The target is the UPF0235 protein Acel_0486 from Acidothermus cellulolyticus.

Target sequence: MRLVIHVRPGSSRATVGGSHNGALIVAVREPAEHGRATDAALAAVAQAFGVPKSQVRLVSGATSRRKIIDVIDGDPVRLAELLAR

Starting nanobody, numbered sequentially along the chain: EVQLVESGGGLVQPGGSLRLSCAASGRTFSIYAMAWFRQAPGQEREFVAGINLKDGSTLYADSVRGRFTNSRDNSKNTLYLQMNSLRAEDTAVYYCAAQRYEVDVVIPLPLVYVYWGQGTLVTVSS

All structures and binding outcomes described here come from computational prediction, and none has been measured.

The first mutant carries D55S, and the predicted effect is positive. Position 55 lies in the binder's CDR2, where neither aspartate nor serine keeps in touch with the target. The mutation removes a negative charge and shortens the side chain, but the contacts do not explain the gain. D55S is kept, and this mutant becomes the incumbent, the best design so far.

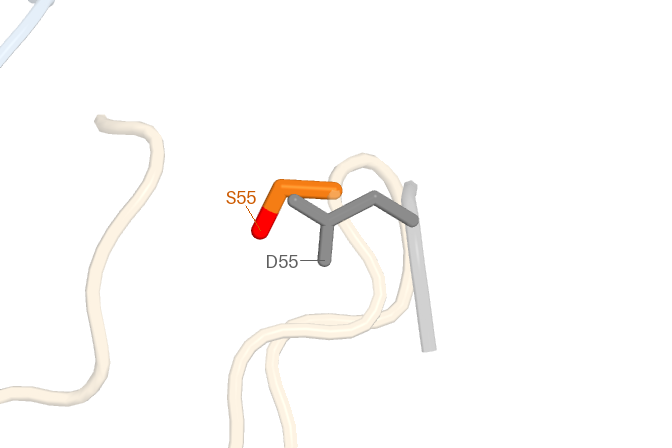
D55S, with the old side chain in gray and the new in orange; target residues, blue in the close-ups, are too far away to appear here. Each close-up shows one of several predicted models, with close polar atoms joined by dashes; the description keeps to bonds found in a majority of the models.

L111V, in CDR3, leaves predicted binding about the same. The incumbent's leucine rests against target A80, while the shorter valine meets A84, a turn further along the same helix. One small hydrophobic contact seems to substitute for another, and the incumbent stays.

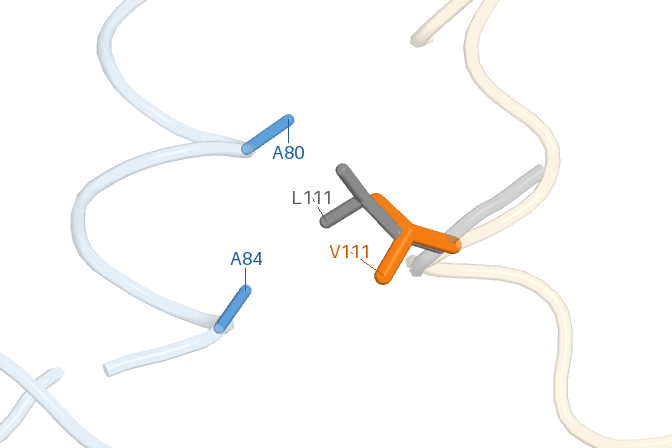
L111V beside target A80 and A84.

For D104N, the predicted effect is neutral. Binder D104 lies against target M1 and R2, forming a backbone-to-backbone hydrogen bond with R2 and a further hydrogen bond to that residue's backbone. Asparagine, similar in shape but uncharged, retains these bonds and gives up the M1 contact. The negative charge therefore looks dispensable, even beside an arginine. D104 is retained.

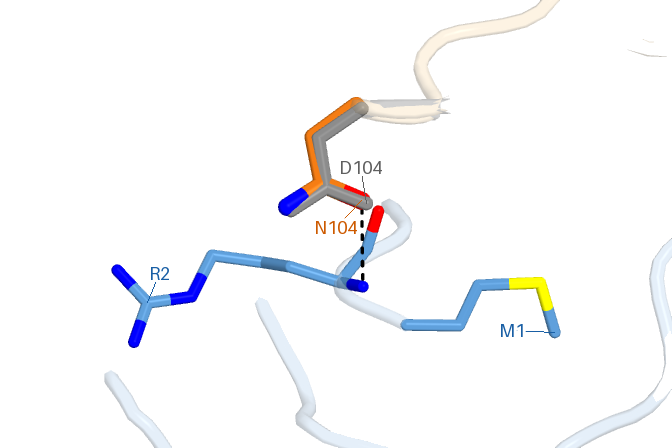
D104N with target M1 and R2.

V103H is predicted to weaken binding sharply. Binder V103 sits among target M1, L3 and L79, a hydrophobic patch where the first strand meets the helix. With histidine here, the nanobody cannot be placed on the target with any confidence, so the new contacts are uncertain. A plausible reading is that a larger, polar ring fits poorly in a greasy site that suits valine.

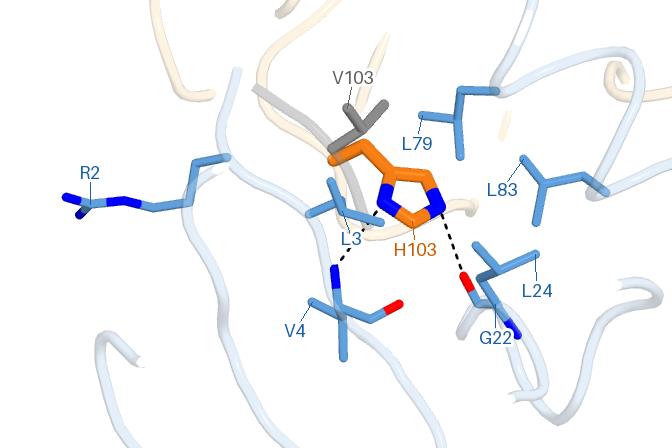
V103H amid target R2, L3, V4, G22, L24, L79 and L83.

With I107V, the predicted effect is negative. Binder I107 reaches L79 on the target helix. Valine, one carbon smaller, touches A80 instead, and binder L111 picks up A84. The inference is that these alanine contacts do not make up for losing the larger hydrophobic surface of L79. Isoleucine stays.

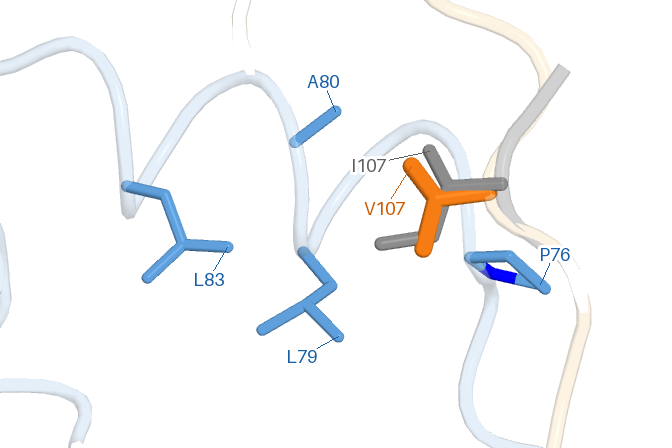
I107V facing target P76, L79, A80 and L83.

Y101D has a strongly negative predicted effect. Binder Y101 lies against target S19, G22 and L83, whereas aspartate only grazes I68, and the nanobody shifts on the target. Binder E102 loses its backbone hydrogen bonds to target V4 and G22, along with its packing against V4. Binder V112 gains target L83, but binder R100 comes close to target R66, bringing positive charges together. The tyrosine ring appears to hold this part of CDR3 in position for its neighbor's hydrogen bonds.

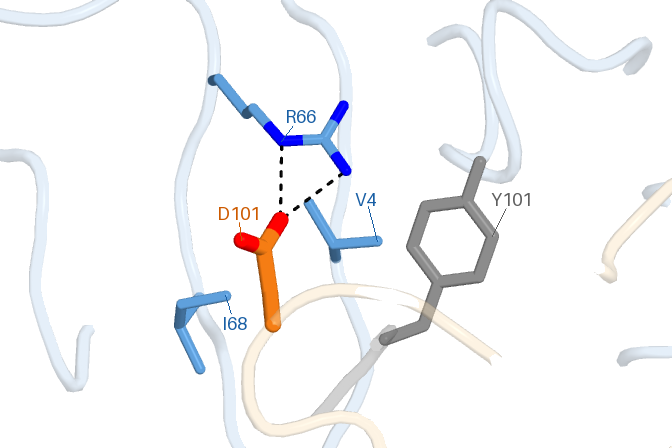
Y101D, with the old binder overlaid on the new pose, near target V4, R66 and I68.

A large loss of binding is predicted for L109W. Binder L109 lies against V77 and A80 of the target helix, and tryptophan touches the same residues, while binder L111 moves from target A80 to A84. These contacts hardly account for so large a penalty. The bulky indole may be difficult to accommodate between loop and helix. The mutant is discarded.

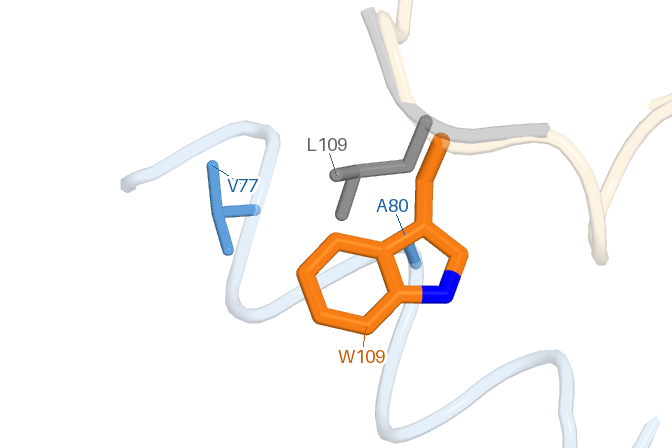
L109W against target V77 and A80.

I107F is predicted to weaken binding. Where the incumbent's isoleucine meets target L79, phenylalanine spreads across P76, L79, A80 and L83. Meanwhile, binder V103 loses target M1 and binder L109 loses target A80. The rigid ring may win its own contacts by disturbing the loop around it, so a mutation has to be judged by its effect on the whole interface.

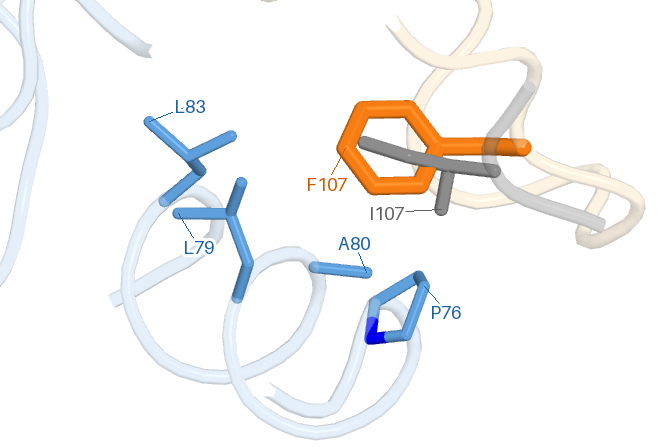
I107F across target P76, L79, A80 and L83.

For V105F, the predicted effect is strongly negative. Binder V105 touches target M1 and P76, and phenylalanine keeps both and extends to L79. However, binder V103 loses target M1 and L79, and binder I107 loses L79 as well; binder L111 gains target A84. The ring seems to intrude on a surface that its smaller neighbors already cover well. Valine remains.

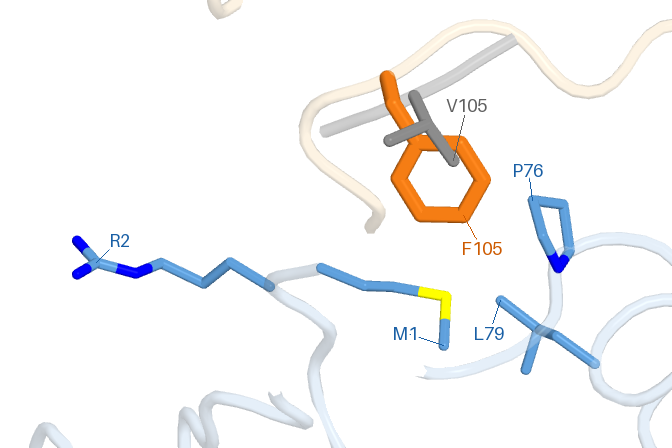
V105F among target M1, R2, P76 and L79.

L111N makes no appreciable difference to predicted binding. Leucine's hydrophobic contact with target A80 gives way to a hydrogen bond from asparagine to the backbone of that residue. Since a polar side chain serves about as well, position 111 probably lies at the rim of the interface, where a new hydrogen bond has to compete with water. The incumbent is unchanged.

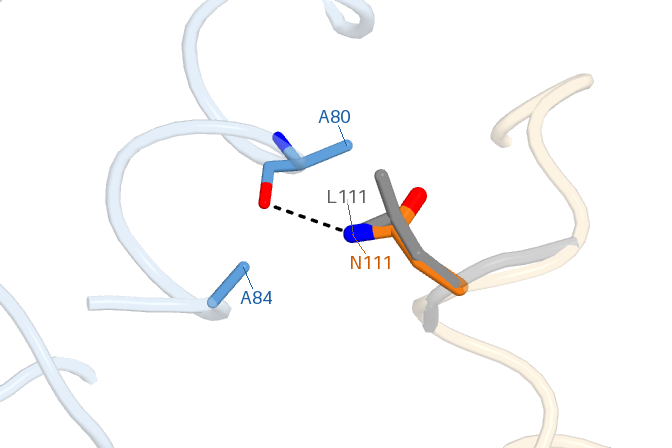
L111N next to target A80 and A84.

The predicted effect of D104L is negligible. Leucine preserves the backbone-to-backbone hydrogen bond with target R2 and still lies against that residue, but it loses the additional hydrogen bond and the M1 contact. Elsewhere, binder E102 settles against target G22, while binder V103, V105 and L109 lose target M1, P76 and A80, respectively. Aspartate, asparagine and leucine all perform alike, suggesting that position 104 contributes mainly through its backbone. The mutation is not adopted.

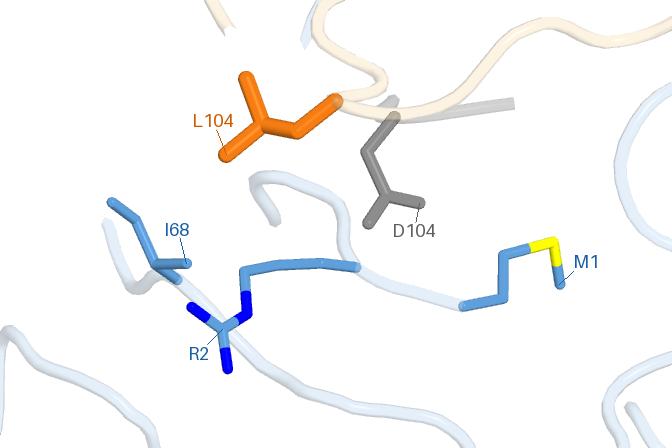
D104L near target M1, R2 and I68.

L111S is predicted neither to strengthen nor to weaken binding. Serine only brushes target A80, against which the incumbent's leucine rests. Giving up most of the side chain at no clear cost supports the idea that position 111 carries little of the interface. Leucine stays by default.

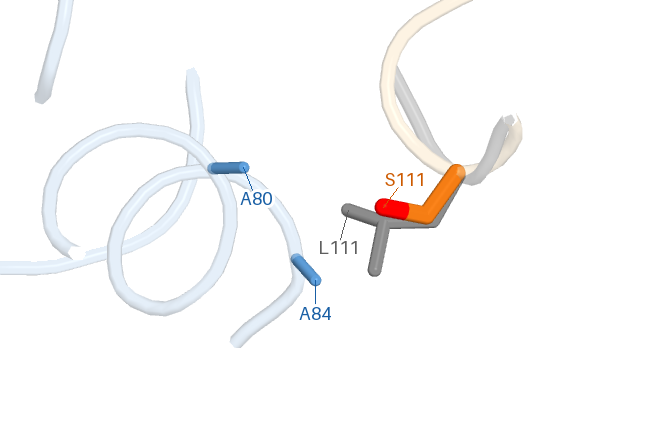
L111S alongside target A80 and A84.

With I107L, predicted binding holds level. Leucine has the same volume as isoleucine but branches further from the backbone, and it keeps target L79 while adding P76. An aliphatic side chain long enough to reach L79 seems sufficient here, whichever way it branches. There is no gain to carry forward.

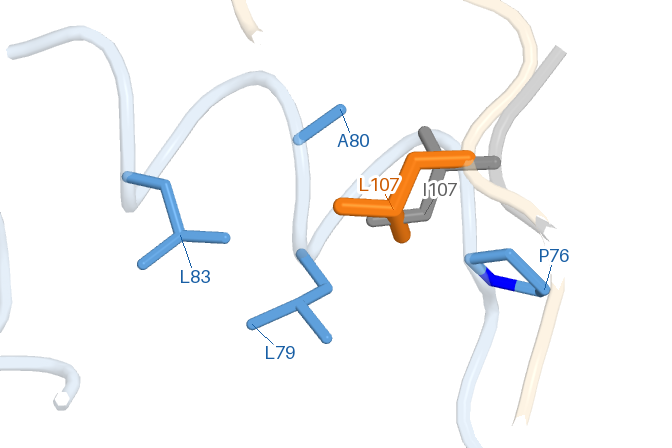
I107L facing target P76, L79, A80 and L83.

Y101W is predicted to weaken binding greatly. Tryptophan touches target S19, G22 and L83, just as tyrosine does, so the contacts leave the loss unexplained. The site may depend on the particular size and shape of the tyrosine side chain, which neither aspartate nor tryptophan reproduces. Aromatic character alone is apparently not enough, and Y101 stays.

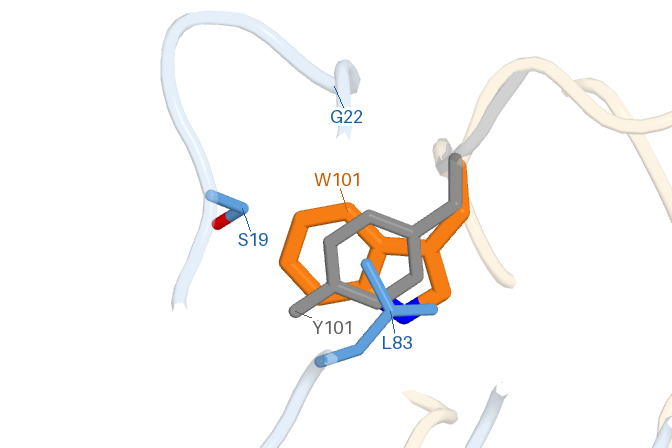
Y101W with target S19, G22 and L83.

For Q99N, the predicted effect is positive. Position 99 is near the start of CDR3, and neither glutamine nor the shorter asparagine makes a lasting contact with the target. Binder L111 moves from target A80 to A84, but that also happens with L109W and is an unlikely explanation. An indirect influence on the loop's shape is possible, though the contacts do not show it. The new incumbent carries D55S+Q99N.

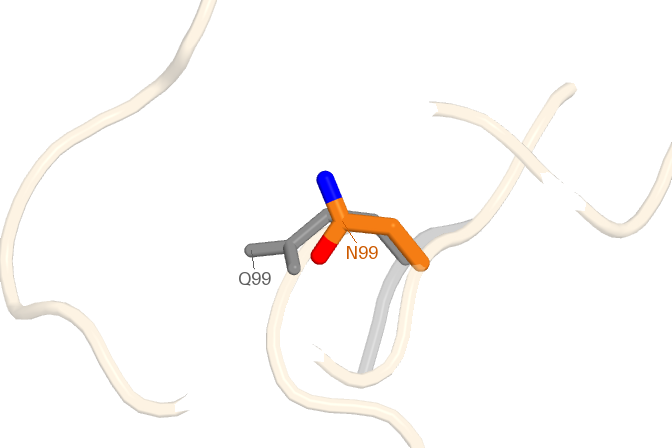
Q99N, with no target residue near enough to be drawn.

I107V, now made on the D55S+Q99N background, is again predicted to weaken binding. In this incumbent, I107 touches both L79 and A80 of the target, and valine keeps only A80. The same loss on both backgrounds strengthens the inference that position 107 needs enough length to reach L79.

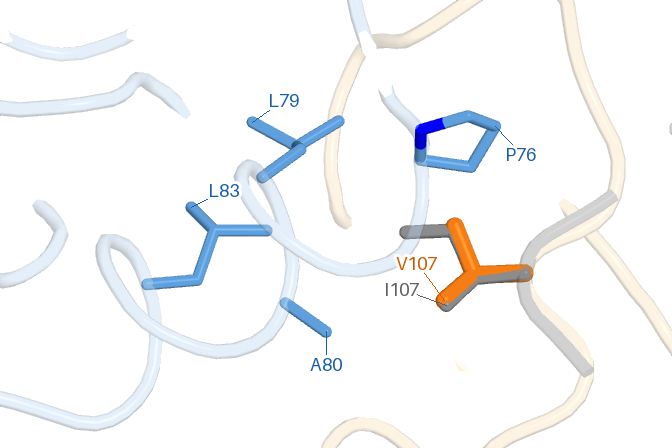
I107V on the D55S+Q99N background, opposite target P76, L79, A80 and L83.

The predicted effect of I107M is neutral. Methionine retains isoleucine's contacts with target L79 and A80 and extends to P76 and L83, while binder V103 loses target M1 and binder L109 loses target V77. This resembles the exchange seen with phenylalanine, yet carries no penalty, perhaps because a flexible chain adapts to the helix more easily than a ring. The incumbent keeps I107.

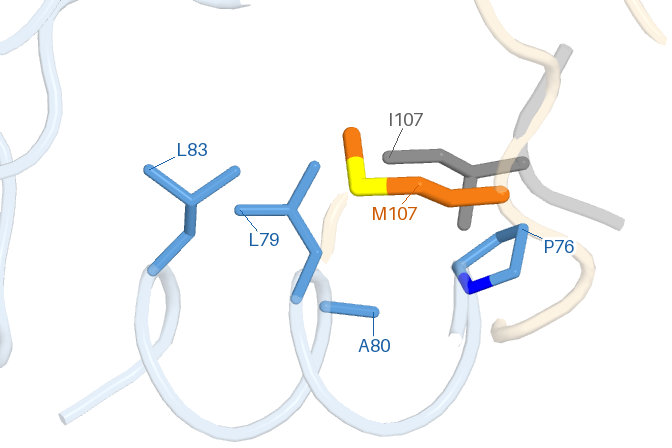
I107M along target P76, L79, A80 and L83.

On this same background, I107F has a strongly negative predicted effect. Isoleucine's contacts with target L79 and A80 disappear, and phenylalanine finds no consistent partner on the target. The ring is thus unfavorable on both backgrounds, whether or not it reaches the helix, which suggests that its bulk and rigidity suit this loop position poorly.

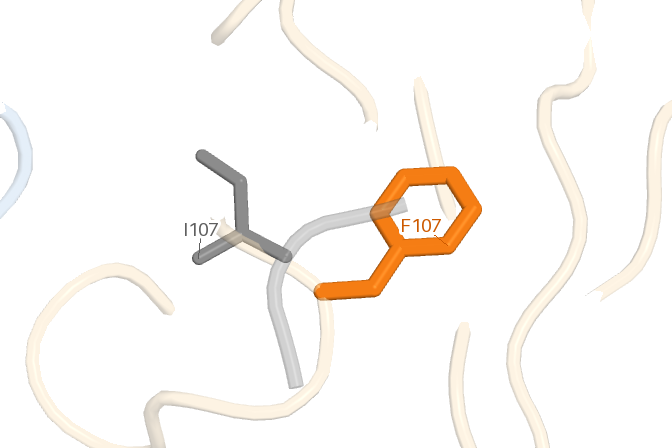
I107F, with the old binder overlaid on the new pose and no target residue close enough to show.

L109P is predicted to strengthen binding. Proline touches target V77 and A80, as leucine does, so new contacts are not the explanation. Its compact ring restricts the backbone, and with prolines already at binder positions 108 and 110, it may help hold CDR3 in a shape that fits the helix. A preference for compactness would also fit the result with tryptophan. L109P is carried forward.

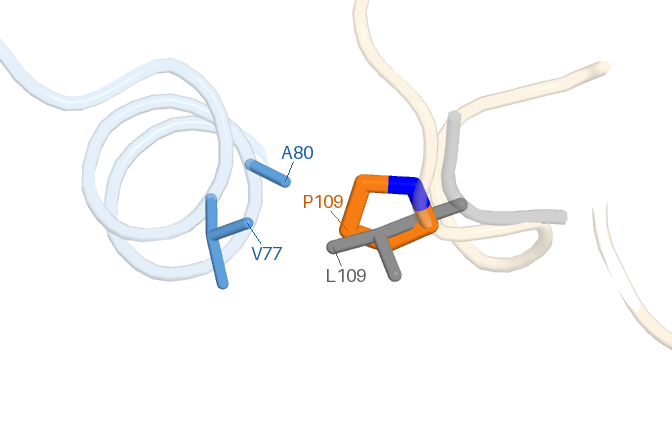
L109P against target V77 and A80.

The best design overall is D55S+Q99N+L109P. It is predicted to bind far more strongly than the starting nanobody, and its modelled interface is a confident one.

Final sequence: EVQLVESGGGLVQPGGSLRLSCAASGRTFSIYAMAWFRQAPGQEREFVAGINLKSGSTLYADSVRGRFTNSRDNSKNTLYLQMNSLRAEDTAVYYCAANRYEVDVVIPPPLVYVYWGQGTLVTVSS

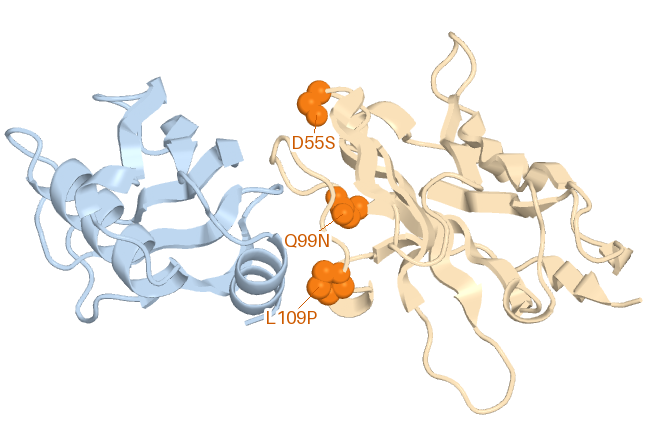
The final complex, with the target in pale blue, the binder in pale orange and the side chains changed by D55S+Q99N+L109P as orange spheres.

The predictions favor a binder whose CDR3 pairs with the target's first strand while laying modest hydrophobic side chains along its helix. Binder E102 makes backbone hydrogen bonds to target V4 and G22 and a salt bridge to R66, although its side chain is never varied in these mutants. Position 104 pairs with the backbone of target R2 and accepts acidic, neutral polar or aliphatic side chains. At position 101, tyrosine is preferred against target S19, G22 and L83.

For the hydrophobic surface, the predictions favor valine at binder position 103, against target M1, L3 and L79, and valine at 105, against M1 and P76. Position 107 needs a nonaromatic hydrophobic side chain that reaches target L79, with isoleucine, leucine and methionine about equal. Proline is the best residue tried at 109, over target V77 and A80. Binder V112 also touches A80 but is untested, and position 111 is permissive. Away from the contacts, serine at 55 and asparagine at 99 are favored for reasons the interface does not reveal.

The changes predicted to weaken binding, and so to be avoided, are replacing Y101 with aspartate or tryptophan, putting histidine at 103, shortening 107 to valine, and introducing large aromatic rings at 105, 107 or 109. On this target, the predictions favor side chains that fit alongside their neighbors over those that simply touch more of the surface.